The target is the bacterial molybdopterin synthase sulfur carrier subunit: MKIFLKYFSIYRDRFQKEEATRDYPSASSIKEIFLSHFQEGEDVEKFLKYTRFAVNAEFVPIETILNEGDELVFIPPVSGG

The starting antibody Fv, with heavy and light chains each numbered sequentially: VH: QVQLQQSGAELVKPGASVKISCKASGVTYPFFYMNWVKQRPGKGLEWIGQISPYSGSTNYNGKFKGKATLTADKSSSTAYMQLSSLSSEDSAVYFCARIQHSGDGILFAYWGQGTSVTVSS VL: DIQMTQTTSSLSASLGDRVTISCRASQDISKELNWYQQKPDGTVKLLIYYASRLYSGVPSRFSGSGSGTDYSLTISNLEQEDIATYFCQQTYNEPWTFGGGTKLEIK

All structures and binding outcomes here are computed predictions, and none has been measured.

True or false: heavy F32Y, Y33R and D104F together would favor binding? False; they are predicted to disfavor it strongly. In the starting template, heavy Phe32 rests against the target's Ser36, Gln39 and Glu40. Heavy Tyr33 lies on Tyr24, Pro25 and Ser36 and hydrogen bonds to Ser28, while heavy Asp104 only grazes the target. The variant cannot be placed reliably. Trading a well-seated ring for a charged arginine may be costly, but no single substitution can be blamed.

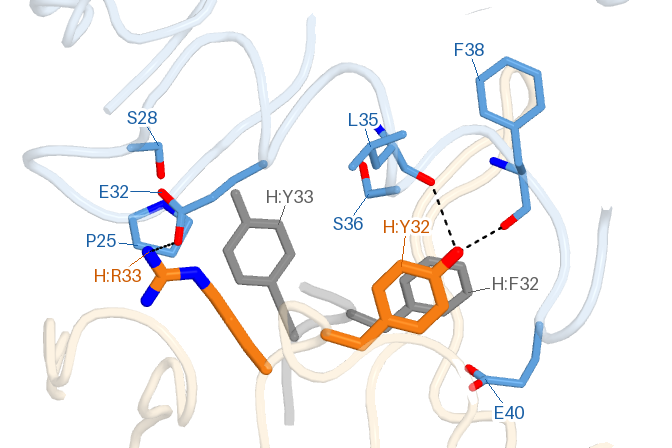
Heavy F32Y and Y33R near target Pro25, Ser36 and Glu40, with old side chains in gray, new ones in orange and target residues in blue. Only one of the repeated predictions is pictured each time, with dashes for its possible hydrogen bonds; a bond that most other predictions lack is treated as absent in the text.

Do heavy Y29K, F31Y and Y33F weaken or strengthen binding? They are predicted to strengthen it. In this CDR-H1 trio, Lys29 keeps the old tyrosine's contact with target Val44 and adds a salt bridge to Glu45. Phe33 gives up the hydrogen bond to Ser28 but stays on Tyr24, Pro25 and Ser36 and reaches Glu32. Tyr31 loses the phenylalanine's steady contact with Lys31, Glu32 and Leu35. The charge pair and the retained ring are both plausible contributors, and all three substitutions enter the template.

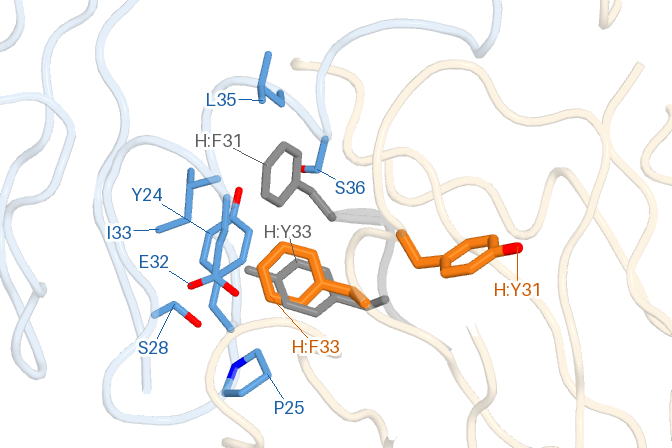
Heavy Y33F and F31Y beside target Tyr24, Pro25, Glu32, Leu35 and Ser36.

How do heavy Q100R and light E94L affect the bound state? The modelled complex is stabilised. Light Glu94 sits close to target Asp23, and leucine keeps that contact without the like charge, probably relieving repulsion. In CDR-H3, heavy Arg100 retains the glutamine's contacts with target His37 and Phe38 but lets go of Gln39. Next door, heavy His101 gains contact with Arg22 and a backbone hydrogen bond to Tyr24, though light Glu32 loses a salt bridge to Lys17. The credit cannot be divided, and both substitutions are carried forward.

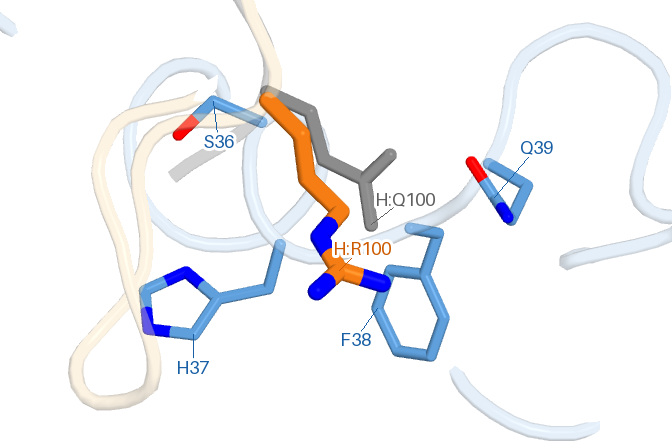
Heavy Q100R next to target His37, Phe38 and Gln39.

True or false: heavy N59W with I106L would improve on the template? False; predicted binding is much worse. Heavy Asn59, in CDR-H2, brushes target Tyr24 and Pro25, and heavy Ile106 leans on Arg22. The pair leaves no dependable model of the complex. Tryptophan may be too large for its spot, or leucine's different branching may upset CDR-H3.

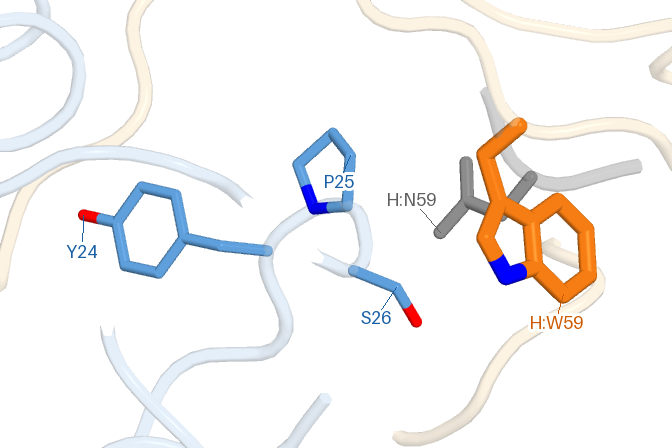
Heavy N59W near target Tyr24, Pro25 and Ser26.

Does heavy S102T loosen or tighten binding? It is expected to loosen it. Like the serine, Thr102 touches target Phe15 and His37 and hydrogen bonds to Arg22 through its backbone. The changes are mostly next door, where heavy Arg100 trades His37 for Gln39 and heavy His101 loses Arg22. The extra methyl group may nudge a closely fitted loop, so serine stays.

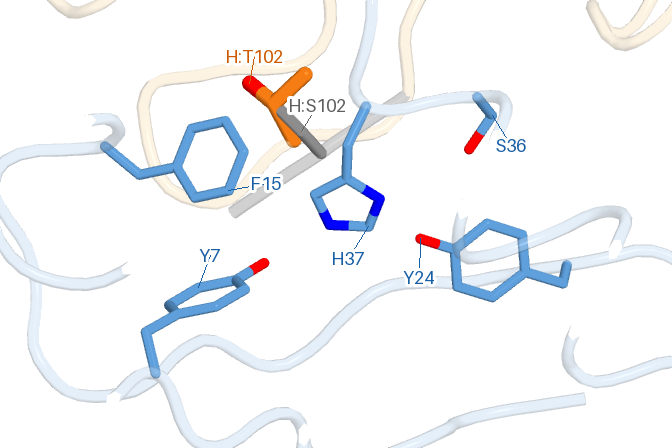
Heavy S102T among target Phe15, Tyr24 and His37.

What does light W96Y do to the bound state? It destabilises it in the prediction. Either ring at this CDR-L3 position only skims target Asp23. Heavy His101 loses its Arg22 contact and its backbone hydrogen bond to Tyr24, although it gains one to His37 and the light Glu32 salt bridge to Lys17 returns. The effect looks indirect, and the template keeps tryptophan.

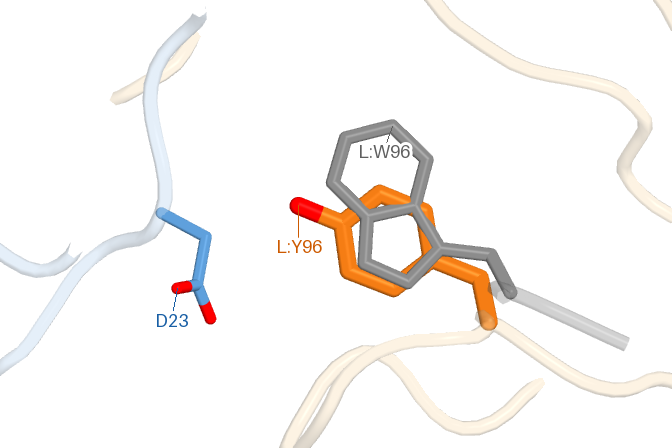
Light W96Y beside target Asp23.

True or false: light Y55R would favor binding? False; predicted binding is about unchanged. Light Tyr55, in CDR-L2, hardly reaches target Gln39, and arginine finds no lasting partner. Heavy Arg100 and light Glu32 pick up contacts without a net benefit. This position seems peripheral, and the substitution is not kept.

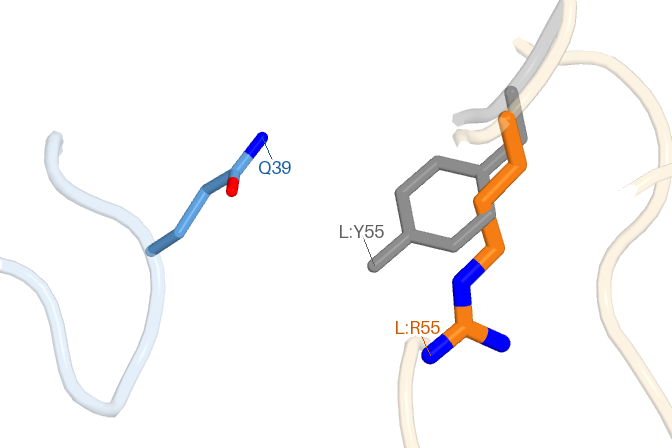
Light Y55R near target Gln39.

Does heavy G105R weaken or strengthen binding? It is predicted to weaken it severely. Heavy Gly105 makes only glancing contact with target Arg22, yet the arginine variant has no trustworthy bound arrangement. A long positive side chain could crowd and repel Arg22, or CDR-H3 may need a backbone shape that glycine adopts most easily.

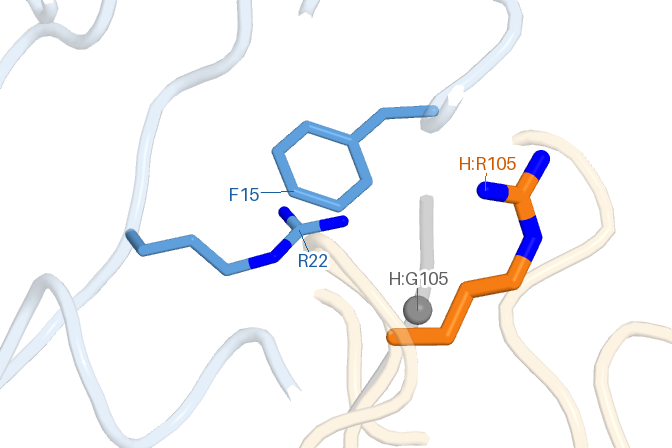
Heavy G105R near target Phe15 and Arg22.

How would you characterise the impact of heavy S57G? The computed bound state is stabilised. Heavy Ser57 hydrogen bonds to the backbone of target Ser26, whereas glycine just brushes Pro25 and Ser26. Its neighbours gain, however: the heavy Thr58 backbone bonds to Ser26, heavy Gln50 bonds to the Asp23 backbone, and heavy Ser52 settles against Pro25. Heavy Ser55 loses its hydrogen bond to Glu32. Removing the side chain appears to let CDR-H2 fit this target loop more closely, and Gly57 joins the template.

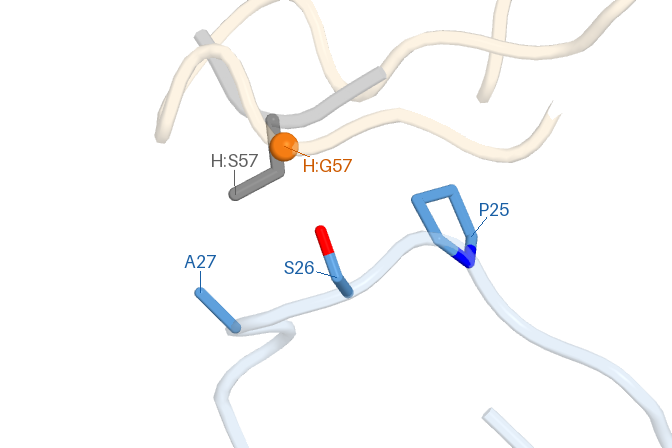
Heavy S57G beside target Pro25, Ser26 and Ala27.

True or false: heavy S102T with D104L would help binding? False; the pair is predicted to hinder it. Thr102 loses the serine's His37 contact and backbone bond to Arg22. Leu104 takes up a backbone bond to Arg22 and lies against target Gln16 and Lys17, where aspartate touched Phe15. Meanwhile, heavy Arg100 leaves His37, and heavy His101 loses hydrogen bonds to Asp23 and Tyr24. The new contacts apparently do not make up for the disturbed loop.

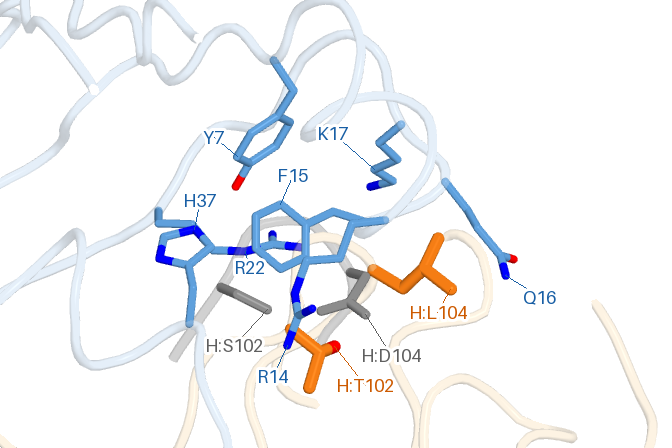
Heavy D104L and S102T among target Phe15, Gln16, Lys17, Arg22 and His37.

Do heavy I106V and light W96Y weaken or strengthen binding? Neither; the prediction holds roughly steady. The smaller Val106 still rests on target Arg22, and light Tyr96 again skims Asp23. Hydrogen bonds reshuffle, with heavy Gln50 and Thr58 losing bonds, heavy Asn59 gaining one, and heavy His101 switching from Tyr24 to His37. W96Y alone was unfavorable on an earlier template, so either valine or the newer background may offset it. Neither substitution is kept.

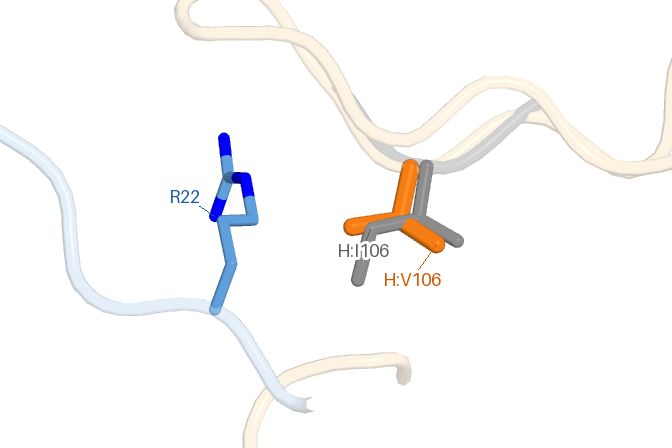
Heavy I106V against target Arg22.

What is the impact of heavy Q50L, S52G and G103N on the bound state? It is predicted to be greatly destabilised. Heavy Gln50 and Ser52 both touch target Pro25 and hydrogen bond to the Asp23 backbone and Glu32, respectively. The heavy Gly103 backbone bonds to Tyr7 and Arg22. Leucine and glycine cannot make those side-chain bonds, and asparagine adds bulk where the loop runs close to the target. With no reliable complex to inspect, any of these could be responsible.

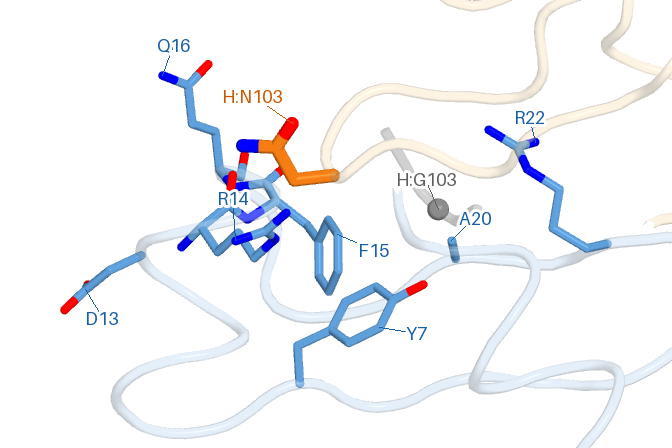
Heavy G103N, laid onto the template's pose, near target Tyr7, Phe15 and Arg22.

True or false: heavy S102T, D104L and A109E would favor binding? False; computed binding is essentially unaffected, and the template stands. Thr102 has no steady target contact, Leu104 again meets Gln16, Lys17 and Arg22, and heavy His101 again loses its bonds to Asp23 and Tyr24. Since the same pair without A109E fared worse, glutamate seems to compensate. Neither Ala109 nor Glu109 holds the target, so any help is probably indirect, perhaps through new contacts of heavy Phe33 with Ile33 and heavy His101 with His37.

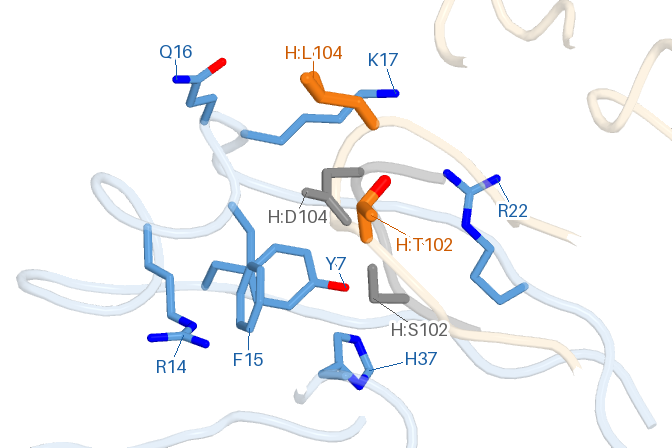
Heavy D104L and S102T near target Phe15, Gln16, Lys17 and Arg22.

Do heavy S102T and light N93D weaken or strengthen binding? They weaken it in the model. Light Asn93 has no steady partner, while aspartate forms a salt bridge with target Lys2 but also brings negative charge close to Asp23. Thr102 loses the serine's hold on Arg22 and His37, heavy Arg100 leaves His37, and heavy His101 loses a backbone bond to Ser36. The new salt bridge does not rescue the pair, though its separate value is unknown.

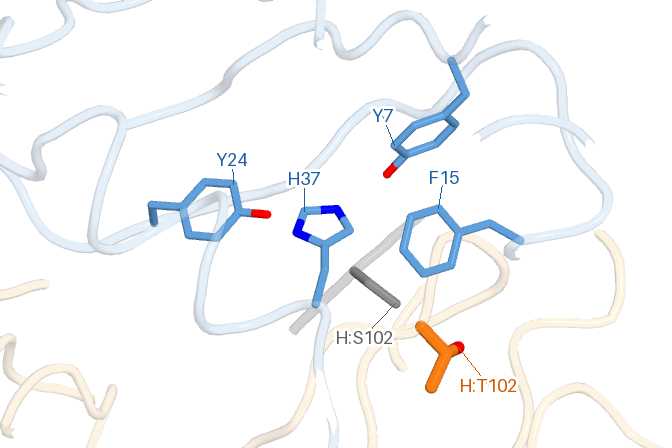
Heavy S102T near target Tyr7, Phe15, Tyr24 and His37.

How does the bound state respond to heavy S102T with light Y55D? It is predicted to be destabilised. Light Asp55 gives up the tyrosine's faint contact with target Gln39. Thr102 rests on Phe15 in place of the serine's Arg22 and His37 contacts, heavy Asp104 leaves Phe15, and heavy His101 loses backbone bonds to Tyr24 and Ser36. Threonine is the likelier cause, given its earlier showing alone, but aspartate may contribute.

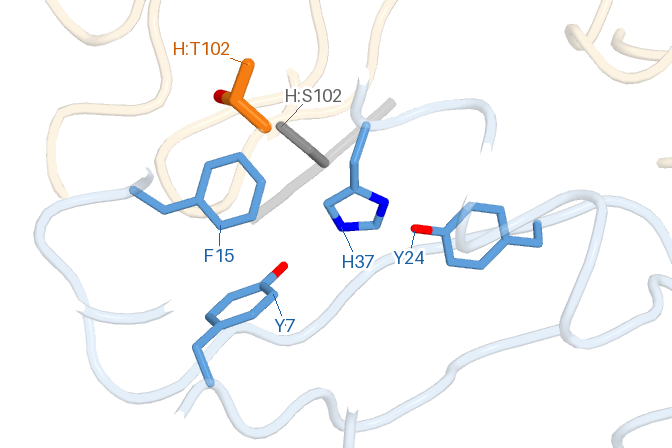
Heavy S102T with target Tyr7, Phe15, Tyr24 and His37.

The best design carries heavy Y29K, F31Y, Y33F, S57G and Q100R with light E94L. Its interface is confidently modelled, and it is predicted to bind far better than the starting Fv: VH: QVQLQQSGAELVKPGASVKISCKASGVTKPYFFMNWVKQRPGKGLEWIGQISPYSGGTNYNGKFKGKATLTADKSSSTAYMQLSSLSSEDSAVYFCARIRHSGDGILFAYWGQGTSVTVSS VL: DIQMTQTTSSLSASLGDRVTISCRASQDISKELNWYQQKPDGTVKLLIYYASRLYSGVPSRFSGSGSGTDYSLTISNLEQEDIATYFCQQTYNLPWTFGGGTKLEIK

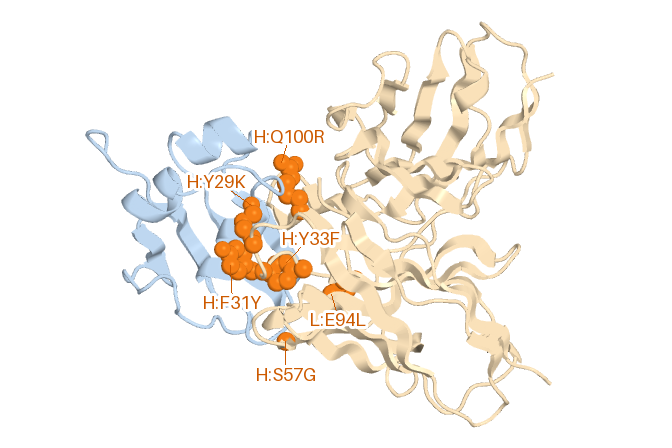
The final complex, with the target in pale blue, the binder in pale orange and the substituted side chains as orange spheres.

The predictions favor a binder led by its heavy chain. Aromatic rings at heavy 31 to 33 cover the target's helix at Glu32, Leu35 and Ser36, with Phe33 also spanning Tyr24 and Pro25. Tyr31 is in contact in the final model, while the Lys29 salt bridge no longer appears. In CDR-H2, the favored arrangement has polar Gln50 and Ser52 for hydrogen bonding, and a glycine at 57 that seems to let the Thr58 backbone reach Ser26.

In CDR-H3, Arg100 lies on target His37 and Phe38, and His101, Ser102 and Gly103 make backbone bonds to Tyr7, Arg22, Tyr24 and Ser36. This loop appears to need serine at 102, glycine at 105 and probably at 103, and a branched aliphatic residue, isoleucine or valine, at 106. Around the edges, heavy Arg98 pairs with target Glu40, light Glu32 pairs with Lys17 and Arg22, and neutral light Leu94 sits by Asp23.

The predictions argue against threonine at heavy 102 and arginine at heavy 105. More tentatively, since these substitutions came in groups, they also discourage charge at heavy 33, bulk at heavy 59, loss of the polar side chains at heavy 50 and 52, and acidic residues facing target Asp23.